# Shaping a minibinder against an SRPBCC family protein

How does a small helical protein hold on to a surface that is partly oily and partly charged? Our target, an SRPBCC family protein from Actinomycetes, poses that problem. Its site sets a helix rich in leucine and valine beside strands bearing a tryptophan and arginines.

The target sequence is: MEQPVSESIRIAVPPEAVYRAVANVGDMGRWSPECTGAQVKDVGAAGLQAGDRFTGRNAVARRPPWSTRCTVTAAEPGRRFTFEVRGVGLPVAEWSYAFAPTADGRSTEVTETWVDQRGPLMWVLSTLVSGVRDRSAHNRRTMRVTLARLKESLESEYEAA

We start from this 63-residue, two-helix binder: QLSRREKRPEIIRLMIYLQQNEDAADDDDWDDDGDDDGAARRRAAEQYSYARALLRRLLRELA

Every structure here is computed, and each mutation's effect is read from a prediction, with nothing measured. Each round mutates the best design so far, which we call the parent sequence.

## Round 1: I12F, Q19I, L55Y

The binder's Ile12 rests on the target's Leu128 and Val129, and Leu55 on Val88. Its Gln19 lies against target Trp66 and hydrogen-bonds to the Ser67 backbone.

The predicted loss is large, and the model cannot place the binder reliably. Isoleucine cannot make glutamine's side-chain hydrogen bond, though either new ring might also crowd the interface.

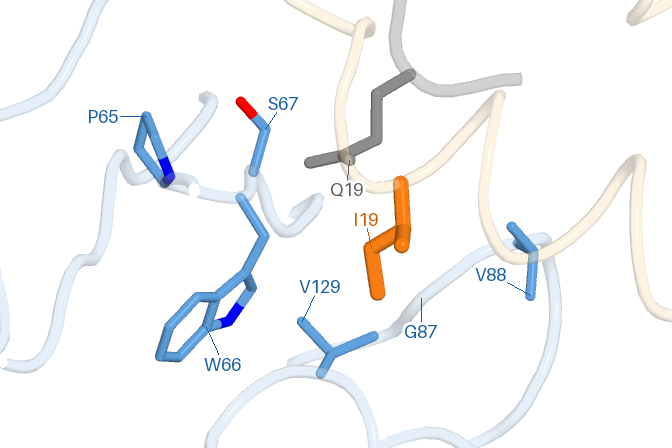
Q19I near target Trp66 and Ser67, with the old side chain gray, the new one orange and target residues blue. Throughout, dashed lines are the polar contacts of just the one model drawn; the text goes by what most predictions agree on, which may be fewer bonds.

## Round 2: I11W, Q19Y, E22W

Three aromatics replace binder Ile11, which touches target Leu128, Gln19 beside Trp66 and Ser67, and Glu22, which forms a salt bridge with Arg69.

By the model, this variant is far less likely to bind. No trustworthy arrangement emerges, so we can only suspect excess bulk or lost polar pairings.

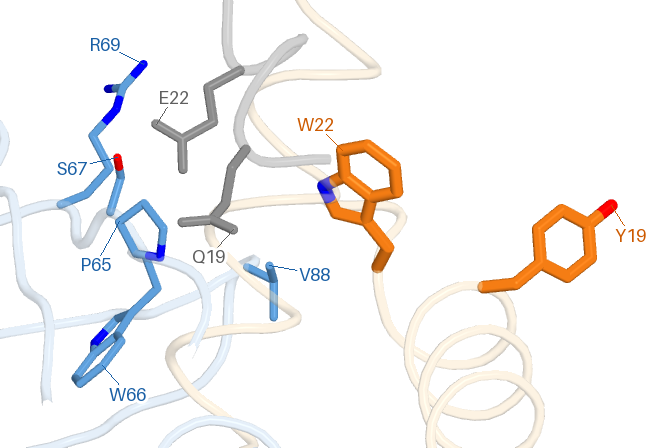
Q19Y and E22W overlaid on the parent's pose, near target Trp66, Ser67 and Arg69.

## Round 3: I11T, M15Q, D26E

Binder Met15 spans the target's Trp66, Leu125 and Val129. Ile11 meets target Leu128, and Asp26 pairs with Arg69.

We get a steep predicted loss and an uncertain placement. Making two hydrophobic contact residues polar is a plausible cause, since burying polar groups without partners is costly.

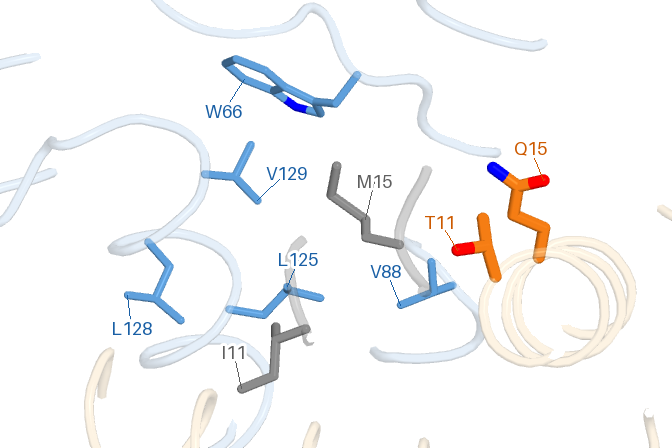
M15Q and I11T overlaid on the parent's pose, near target Trp66, Leu125, Leu128 and Val129.

## Round 4: R8M, I11L

The binder's Arg8 and Ile11 both lean on target Leu128, and both replacements are nonpolar.

Binding becomes much less likely in the model, which finds no dependable pose. The earlier contacts do not explain why such mild chemistry fares so poorly.

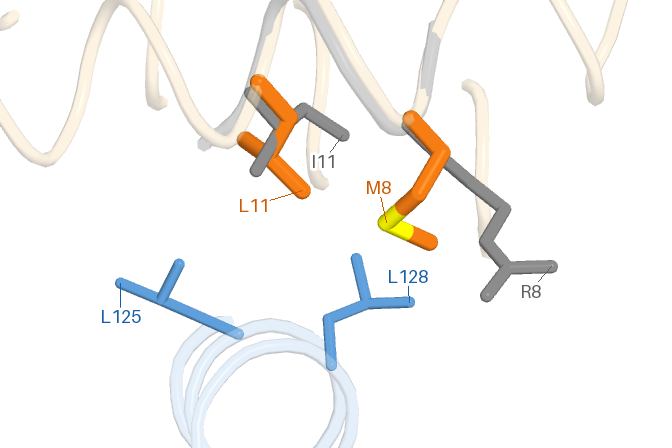
I11L and R8M overlaid on the parent's pose, near target Leu125 and Leu128.

## Round 5: L18K, Q19A, L59D

Binder Leu18 covers target Val88, Gln19 bonds to Ser67, and Leu59 nestles among Leu121, Val124 and Leu125.

Another large predicted loss follows, again without a settled pose. Two charges now occupy oily positions and a hydrogen bond is removed, any of which could matter. Our parent sequence is still the starting design.

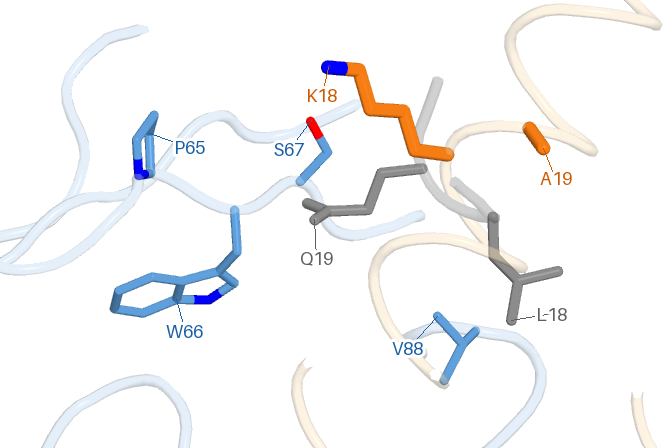
Q19A and L18K overlaid on the parent's pose, near target Trp66, Ser67 and Val88.

## Round 6: I12L, M15F, R52S

Binder Ile12 sits on target Leu128 and Val129, and Met15 on Trp66, Leu125 and Val129. The binder's Arg52 only grazes Val88.

This is a predicted gain, and it becomes the parent sequence. Leu12 keeps the same partners, Ser52 makes no lasting contact, and Phe15 adds target Val88 to methionine's set. Elsewhere, binder Asp23 pairs with target Arg69, and binder Arg56 reaches Leu90. The ring may fill the hydrophobic space better, though it is not tested alone.

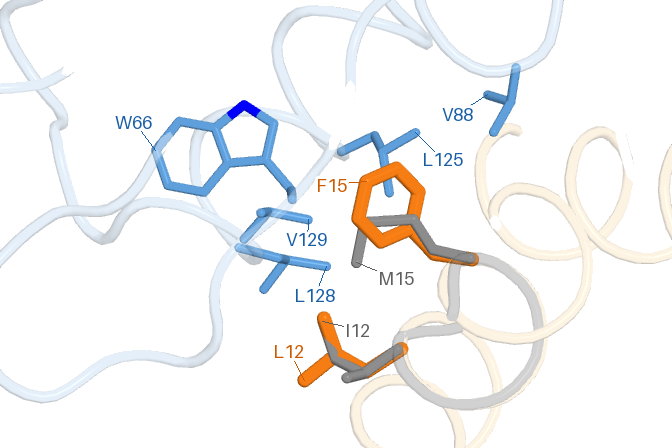
M15F and I12L among target Trp66, Val88, Leu125, Leu128 and Val129.

## Round 7: R8I, I16R

The binder's Arg8 lies on target Leu128, while its Ile16 has no persistent partner.

The model finds this design more likely to bind, so both mutations carry forward. Ile8 still meets Leu128, and Arg16 stays free of the target. Moving a charge off the oily contact may help, but methionine at position 8 accompanied a loss in round 4, so being nonpolar is no guarantee.

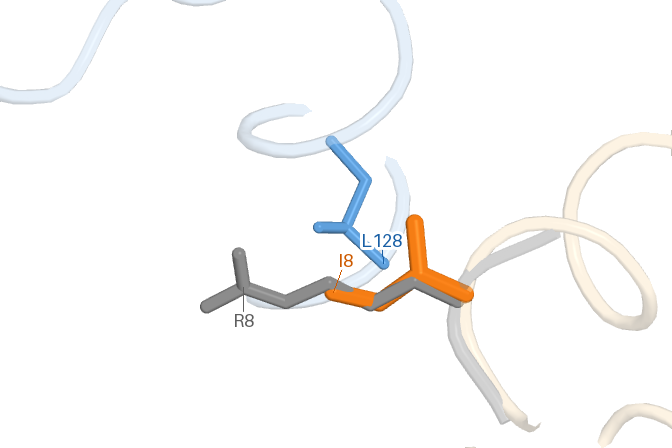
R8I beside target Leu128.

## Round 8: L12M, R56Q, L62E

Binder Leu12 touches target Leu128 and Val129, and Leu62 touches Val124. The binder's Arg56 lies against Leu90 and Leu121 and hydrogen-bonds to the Val88 backbone.

The result is a predicted loss. Met12 retains only Val129, Gln56 only Leu121, and Glu62 just skims Val124. Coverage thins at all three positions, so the cost may be shared.

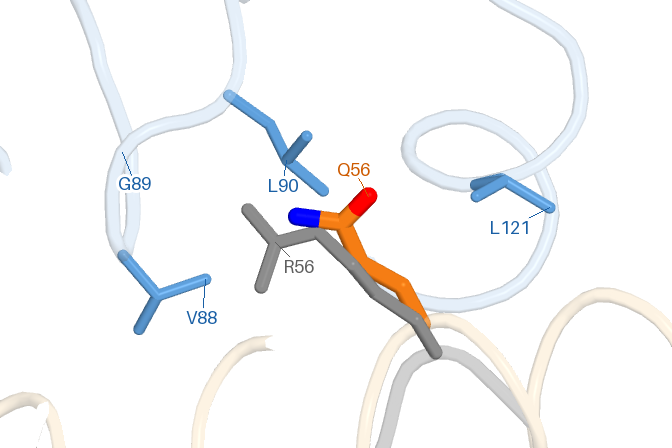
R56Q near target Val88, Leu90 and Leu121.

## Round 9: I8V, D26Q, L59T

Binder Ile8 contacts target Leu128, Asp26 now merely brushes Arg53, and Leu59 meets Leu121, Val124 and Leu125.

This variant is less likely to bind, by the model. Val8 keeps Leu128 and Gln26 has no stable partner. Thr59 loses target Leu125, which binder Leu55 picks up, while binder Arg60 leaves Leu121. Threonine may be too short and polar for leucine's place.

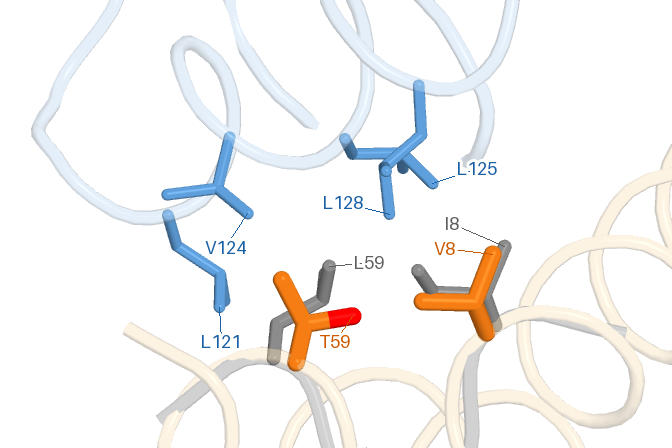
L59T and I8V near target Leu121, Val124, Leu125 and Leu128.

## Round 10: L18Q, R60F

The binder's Leu18 rests on target Val88, and its Arg60 on Leu121.

The predicted loss is severe, with no credible placement. Glutamine may cover Val88 poorly, or a rigid ring may not fit where flexible arginine does. We keep the round 7 parent sequence.

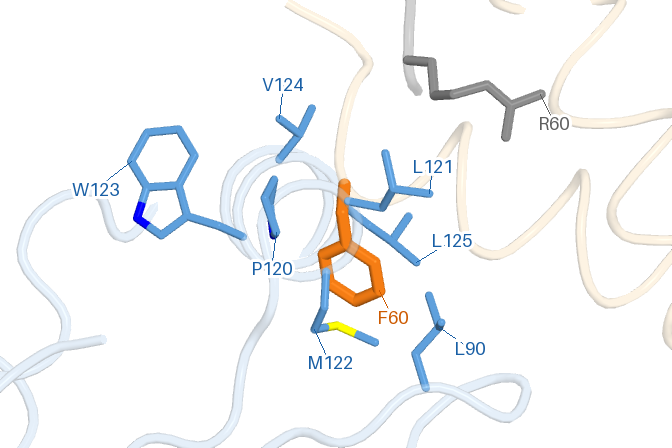
R60F overlaid on the parent's pose, near target Pro120, Leu121 and Val124.

## Round 11: I11V, N21I, A63M

Binder Ile11 contacts target Leu128, Asn21 has no regular partner, and the terminal Ala63 scarcely reaches Val124.

Here we have a predicted gain and a new parent sequence. Met63 settles against target Pro120 and Val124, Val11 lightly touches Leu125 and Leu128, and Ile21 stays clear. The hydrogen bond to the target's Val88 backbone passes from binder Arg56 to Tyr48. Methionine's longer reach plausibly extends the hydrophobic contact, although the credit belongs to the whole set.

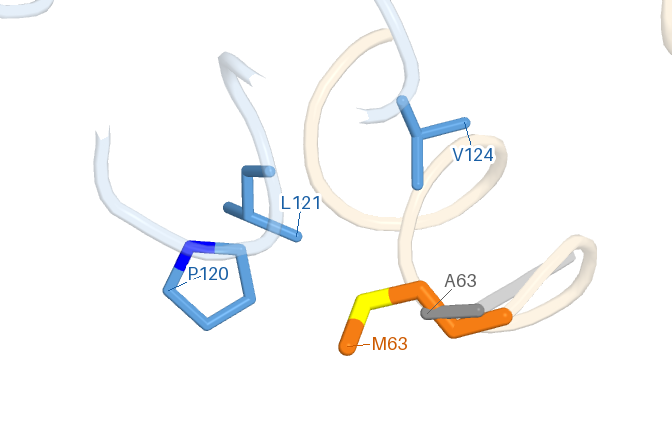
A63M near target Pro120, Leu121 and Val124.

## Round 12: L2M, L18I, R56Q

Binder Leu2 makes no sustained contact, Leu18 sits on target Val88, and Arg56 lies against Leu90 and Leu121.

The prediction is essentially unchanged, so the parent sequence stays. Met2 remains free, Ile18 keeps Val88, and Gln56 holds only Leu121. Binder Asp26 gains a hydrogen bond to target Thr55. Isoleucine seems an adequate nonpolar stand-in at position 18.

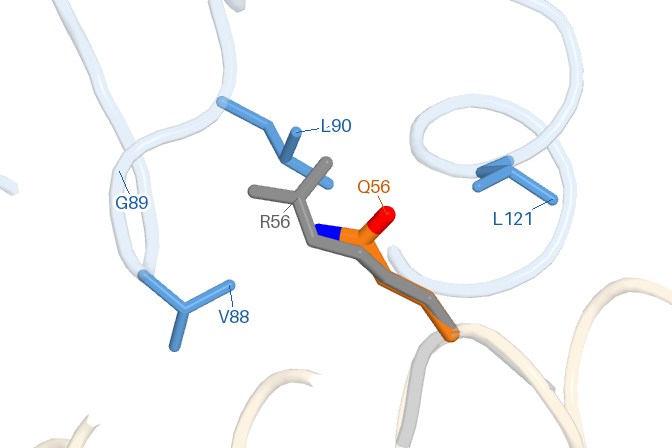
R56Q beside target Gly89, Leu90 and Leu121.

## Round 13: E22D, L55Q, R56H

Binder Glu22 now only skirts target Arg69, Val88 and Gly89. The binder's Leu55 grazes Val88 and Leu125, and its Arg56 contacts Leu90 and Leu121.

By the model, binding is less likely. Yet Asp22 forms a backbone hydrogen bond with Arg69, Gln55 lies against Leu125, and His56 keeps both partners. These contacts offer no clear explanation, though a polar amide against leucine may be costly.

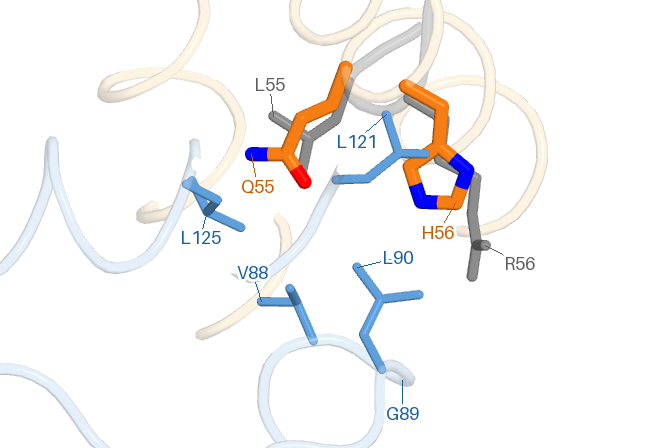
R56H and L55Q near target Val88, Leu90, Leu121 and Leu125.

## Round 14: D27A, D29E

The binder's Asp27 just reaches target Lys41, while Asp29, in the loop, has no consistent partner.

Predicted binding holds about level, and neither mutation is kept. Ala27 loses touch, Glu29 forms a salt bridge with Lys41, and binder Met63 slips off target Val124. A charge pair at the edge may be worth little when water competes for both partners.

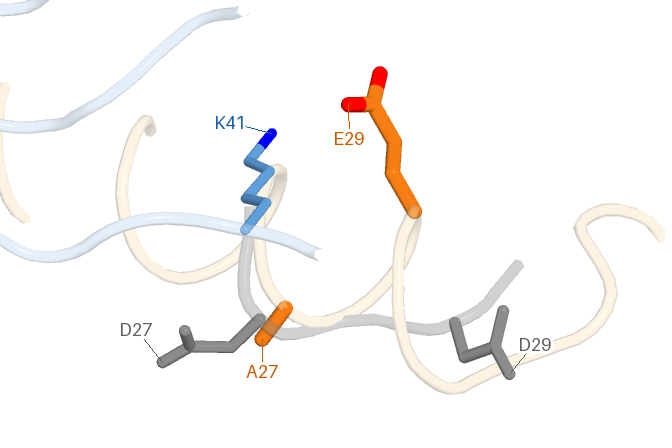
D29E and D27A near target Lys41, with the old binder overlaid on the new pose.

## Round 15: L2M, R56Q

We revisit the binder's unengaged Leu2 and its Arg56, which touches target Leu90 and Leu121, this time leaving Leu18 alone.

The model sees no real difference. Met2 stays free, Gln56 keeps only Leu121, and binder Met63 loses target Val124. Comparison with round 12 suggests that L18I is roughly neutral.

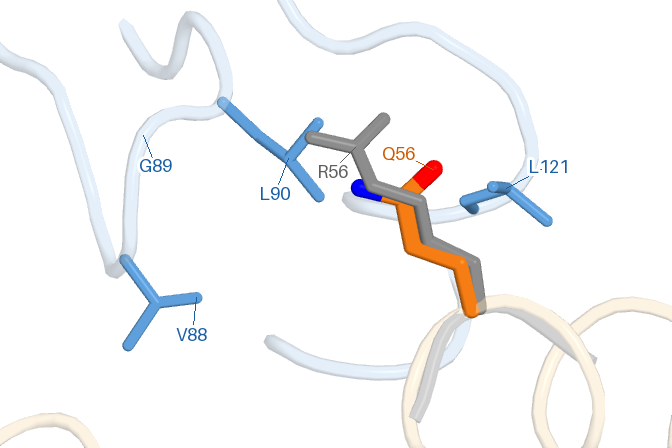
R56Q near target Val88, Gly89, Leu90 and Leu121.

## Round 16: E22H, D23E, R60D

Binder Glu22 lightly touches target Arg69, Val88 and Gly89. The binder's Asp23 now pairs with target Arg57, and its Arg60 rests on Leu121.

This design is far less likely to bind, by the model. His22 lies against Arg69 and hydrogen-bonds to it, and Glu23 preserves the salt bridge. However, Asp60 hardly reaches Leu121, and binder Tyr48 loses its bond to target Val88. Short, acidic aspartate may be a poor substitute for arginine's long hydrocarbon stem.

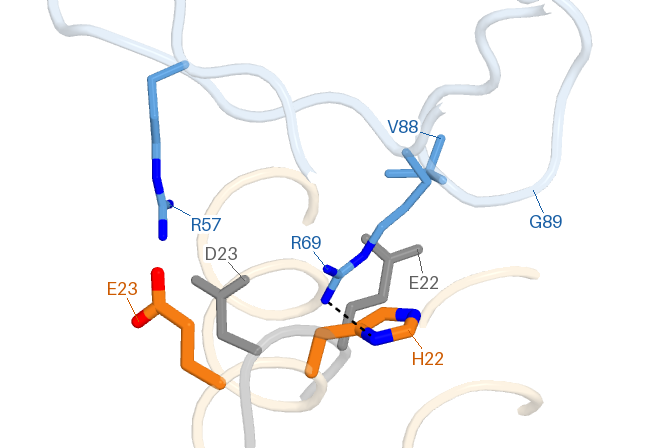
E22H and D23E near target Arg57 and Arg69.

## Round 17: L12M, L18T, E22G

Binder Leu12 covers target Leu128 and Val129, Leu18 covers Val88, and Glu22 brushes Arg69, Val88 and Gly89.

We see a predicted loss. Met12 and Thr18 retain their partners, and Gly22 grazes Arg69. Binder Asp23 and Asp26 gain polar links to target Ser67, Thr55 and Arg57. Meanwhile, packing fades between binder Gln19 and target Ser67, Arg56 and Leu121, and Leu59 and Val124. The new links apparently fail to compensate, and glycine may also loosen the helix.

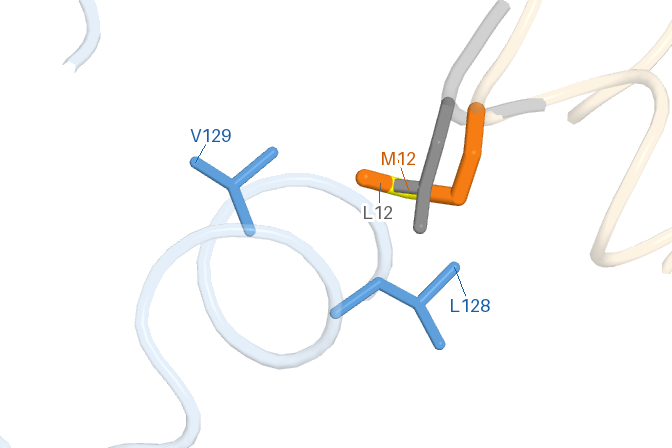
L12M beside target Leu128 and Val129.

## Round 18: F15D, D26W, L55T

Binder Phe15 sits among target Trp66, Val88, Leu125 and Val129. Asp26 pairs with target Arg69 and makes a backbone hydrogen bond with Lys41, while binder Leu55 skims Val88 and Leu125.

The predicted loss is heavy, and the pose becomes unreliable. Burying a carboxylate in the ring's place is the leading suspect, though the salt bridge is also sacrificed.

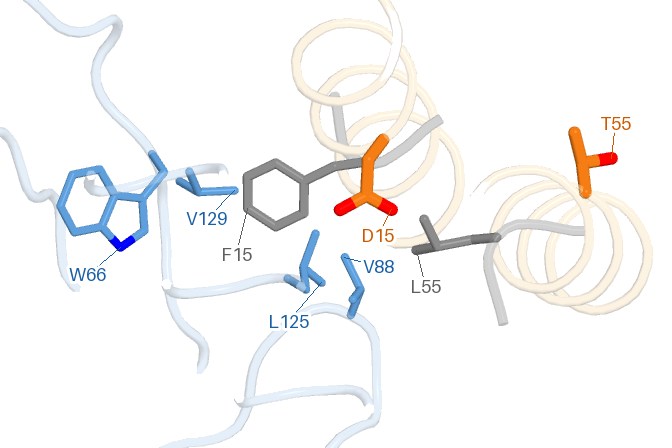
F15D and L55T overlaid on the parent's pose, near target Trp66, Val88, Leu125 and Val129.

## Round 19: D29E, R56Q

The binder's Asp29 has no lasting contact, and its Arg56 lies on target Leu90 and Leu121.

Binding is about as likely as before in the model, and the parent sequence stands. Gln56 retains Leu121, binder Met63 leaves target Val124, and Glu29 finds no partner. Its earlier bridge to Lys41 therefore looks fragile, and the contact with Leu90 dispensable.

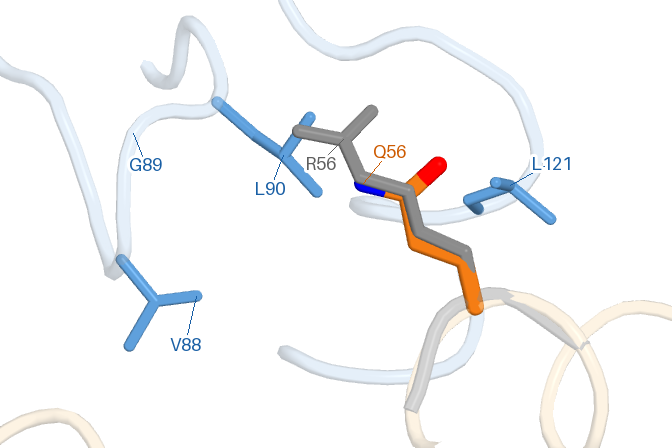
R56Q alongside target Leu90 and Leu121.

## What this target wants from a binder

The best design comes from round 11 and carries R8I, I11V, I12L, M15F, I16R, N21I, R52S and A63M. It has a confidently modelled interface and is predicted to be far more likely to bind than the start.

Its sequence is: QLSRREKIPEVLRLFRYLQQIEDAADDDDWDDDGDDDGAARRRAAEQYSYASALLRRLLRELM

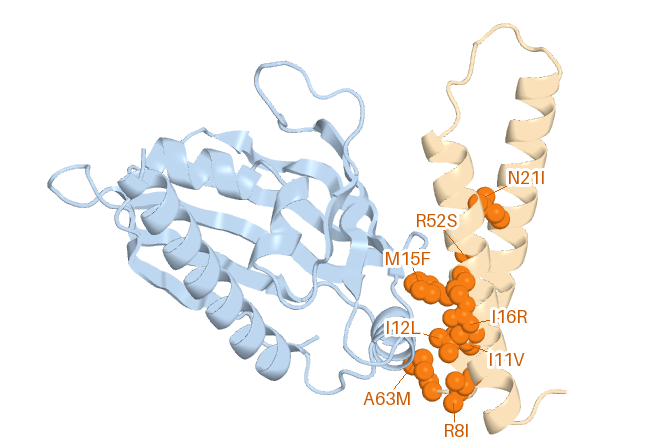
The final complex, with the target pale blue, the binder pale orange and side chains that differ from the start as orange spheres.

The predictions favor a continuous hydrophobic face. On the binder's first helix, Ile8 and Leu12 cover target Leu128, Phe15 gathers Trp66, Val88, Leu125 and Val129, and leucine or isoleucine at 18 covers Val88. From the other side, binder Leu59 and Met63 cover the target helix from Pro120 to Leu125. The long stems of binder Arg56 and Arg60 flank Leu121, with glutamine tolerated at 56.

Along the polar edge, the favored design has binder Gln19 and Tyr48 bonding to the backbone of target Ser67 and Val88, while Asp23 and Asp26 meet target Arg57 and Arg69. Extra polar links do not by themselves bring a predicted gain.

Because mutations come in groups, the warnings are inferences. The predictions disfavor polar or charged side chains at binder positions 15, 18, 55 and 59, replacing Gln19 or Arg60, and adding several bulky aromatics at once. They favor snug nonpolar coverage of the target's leucines and valines, with polar groups placed where the target offers them partners.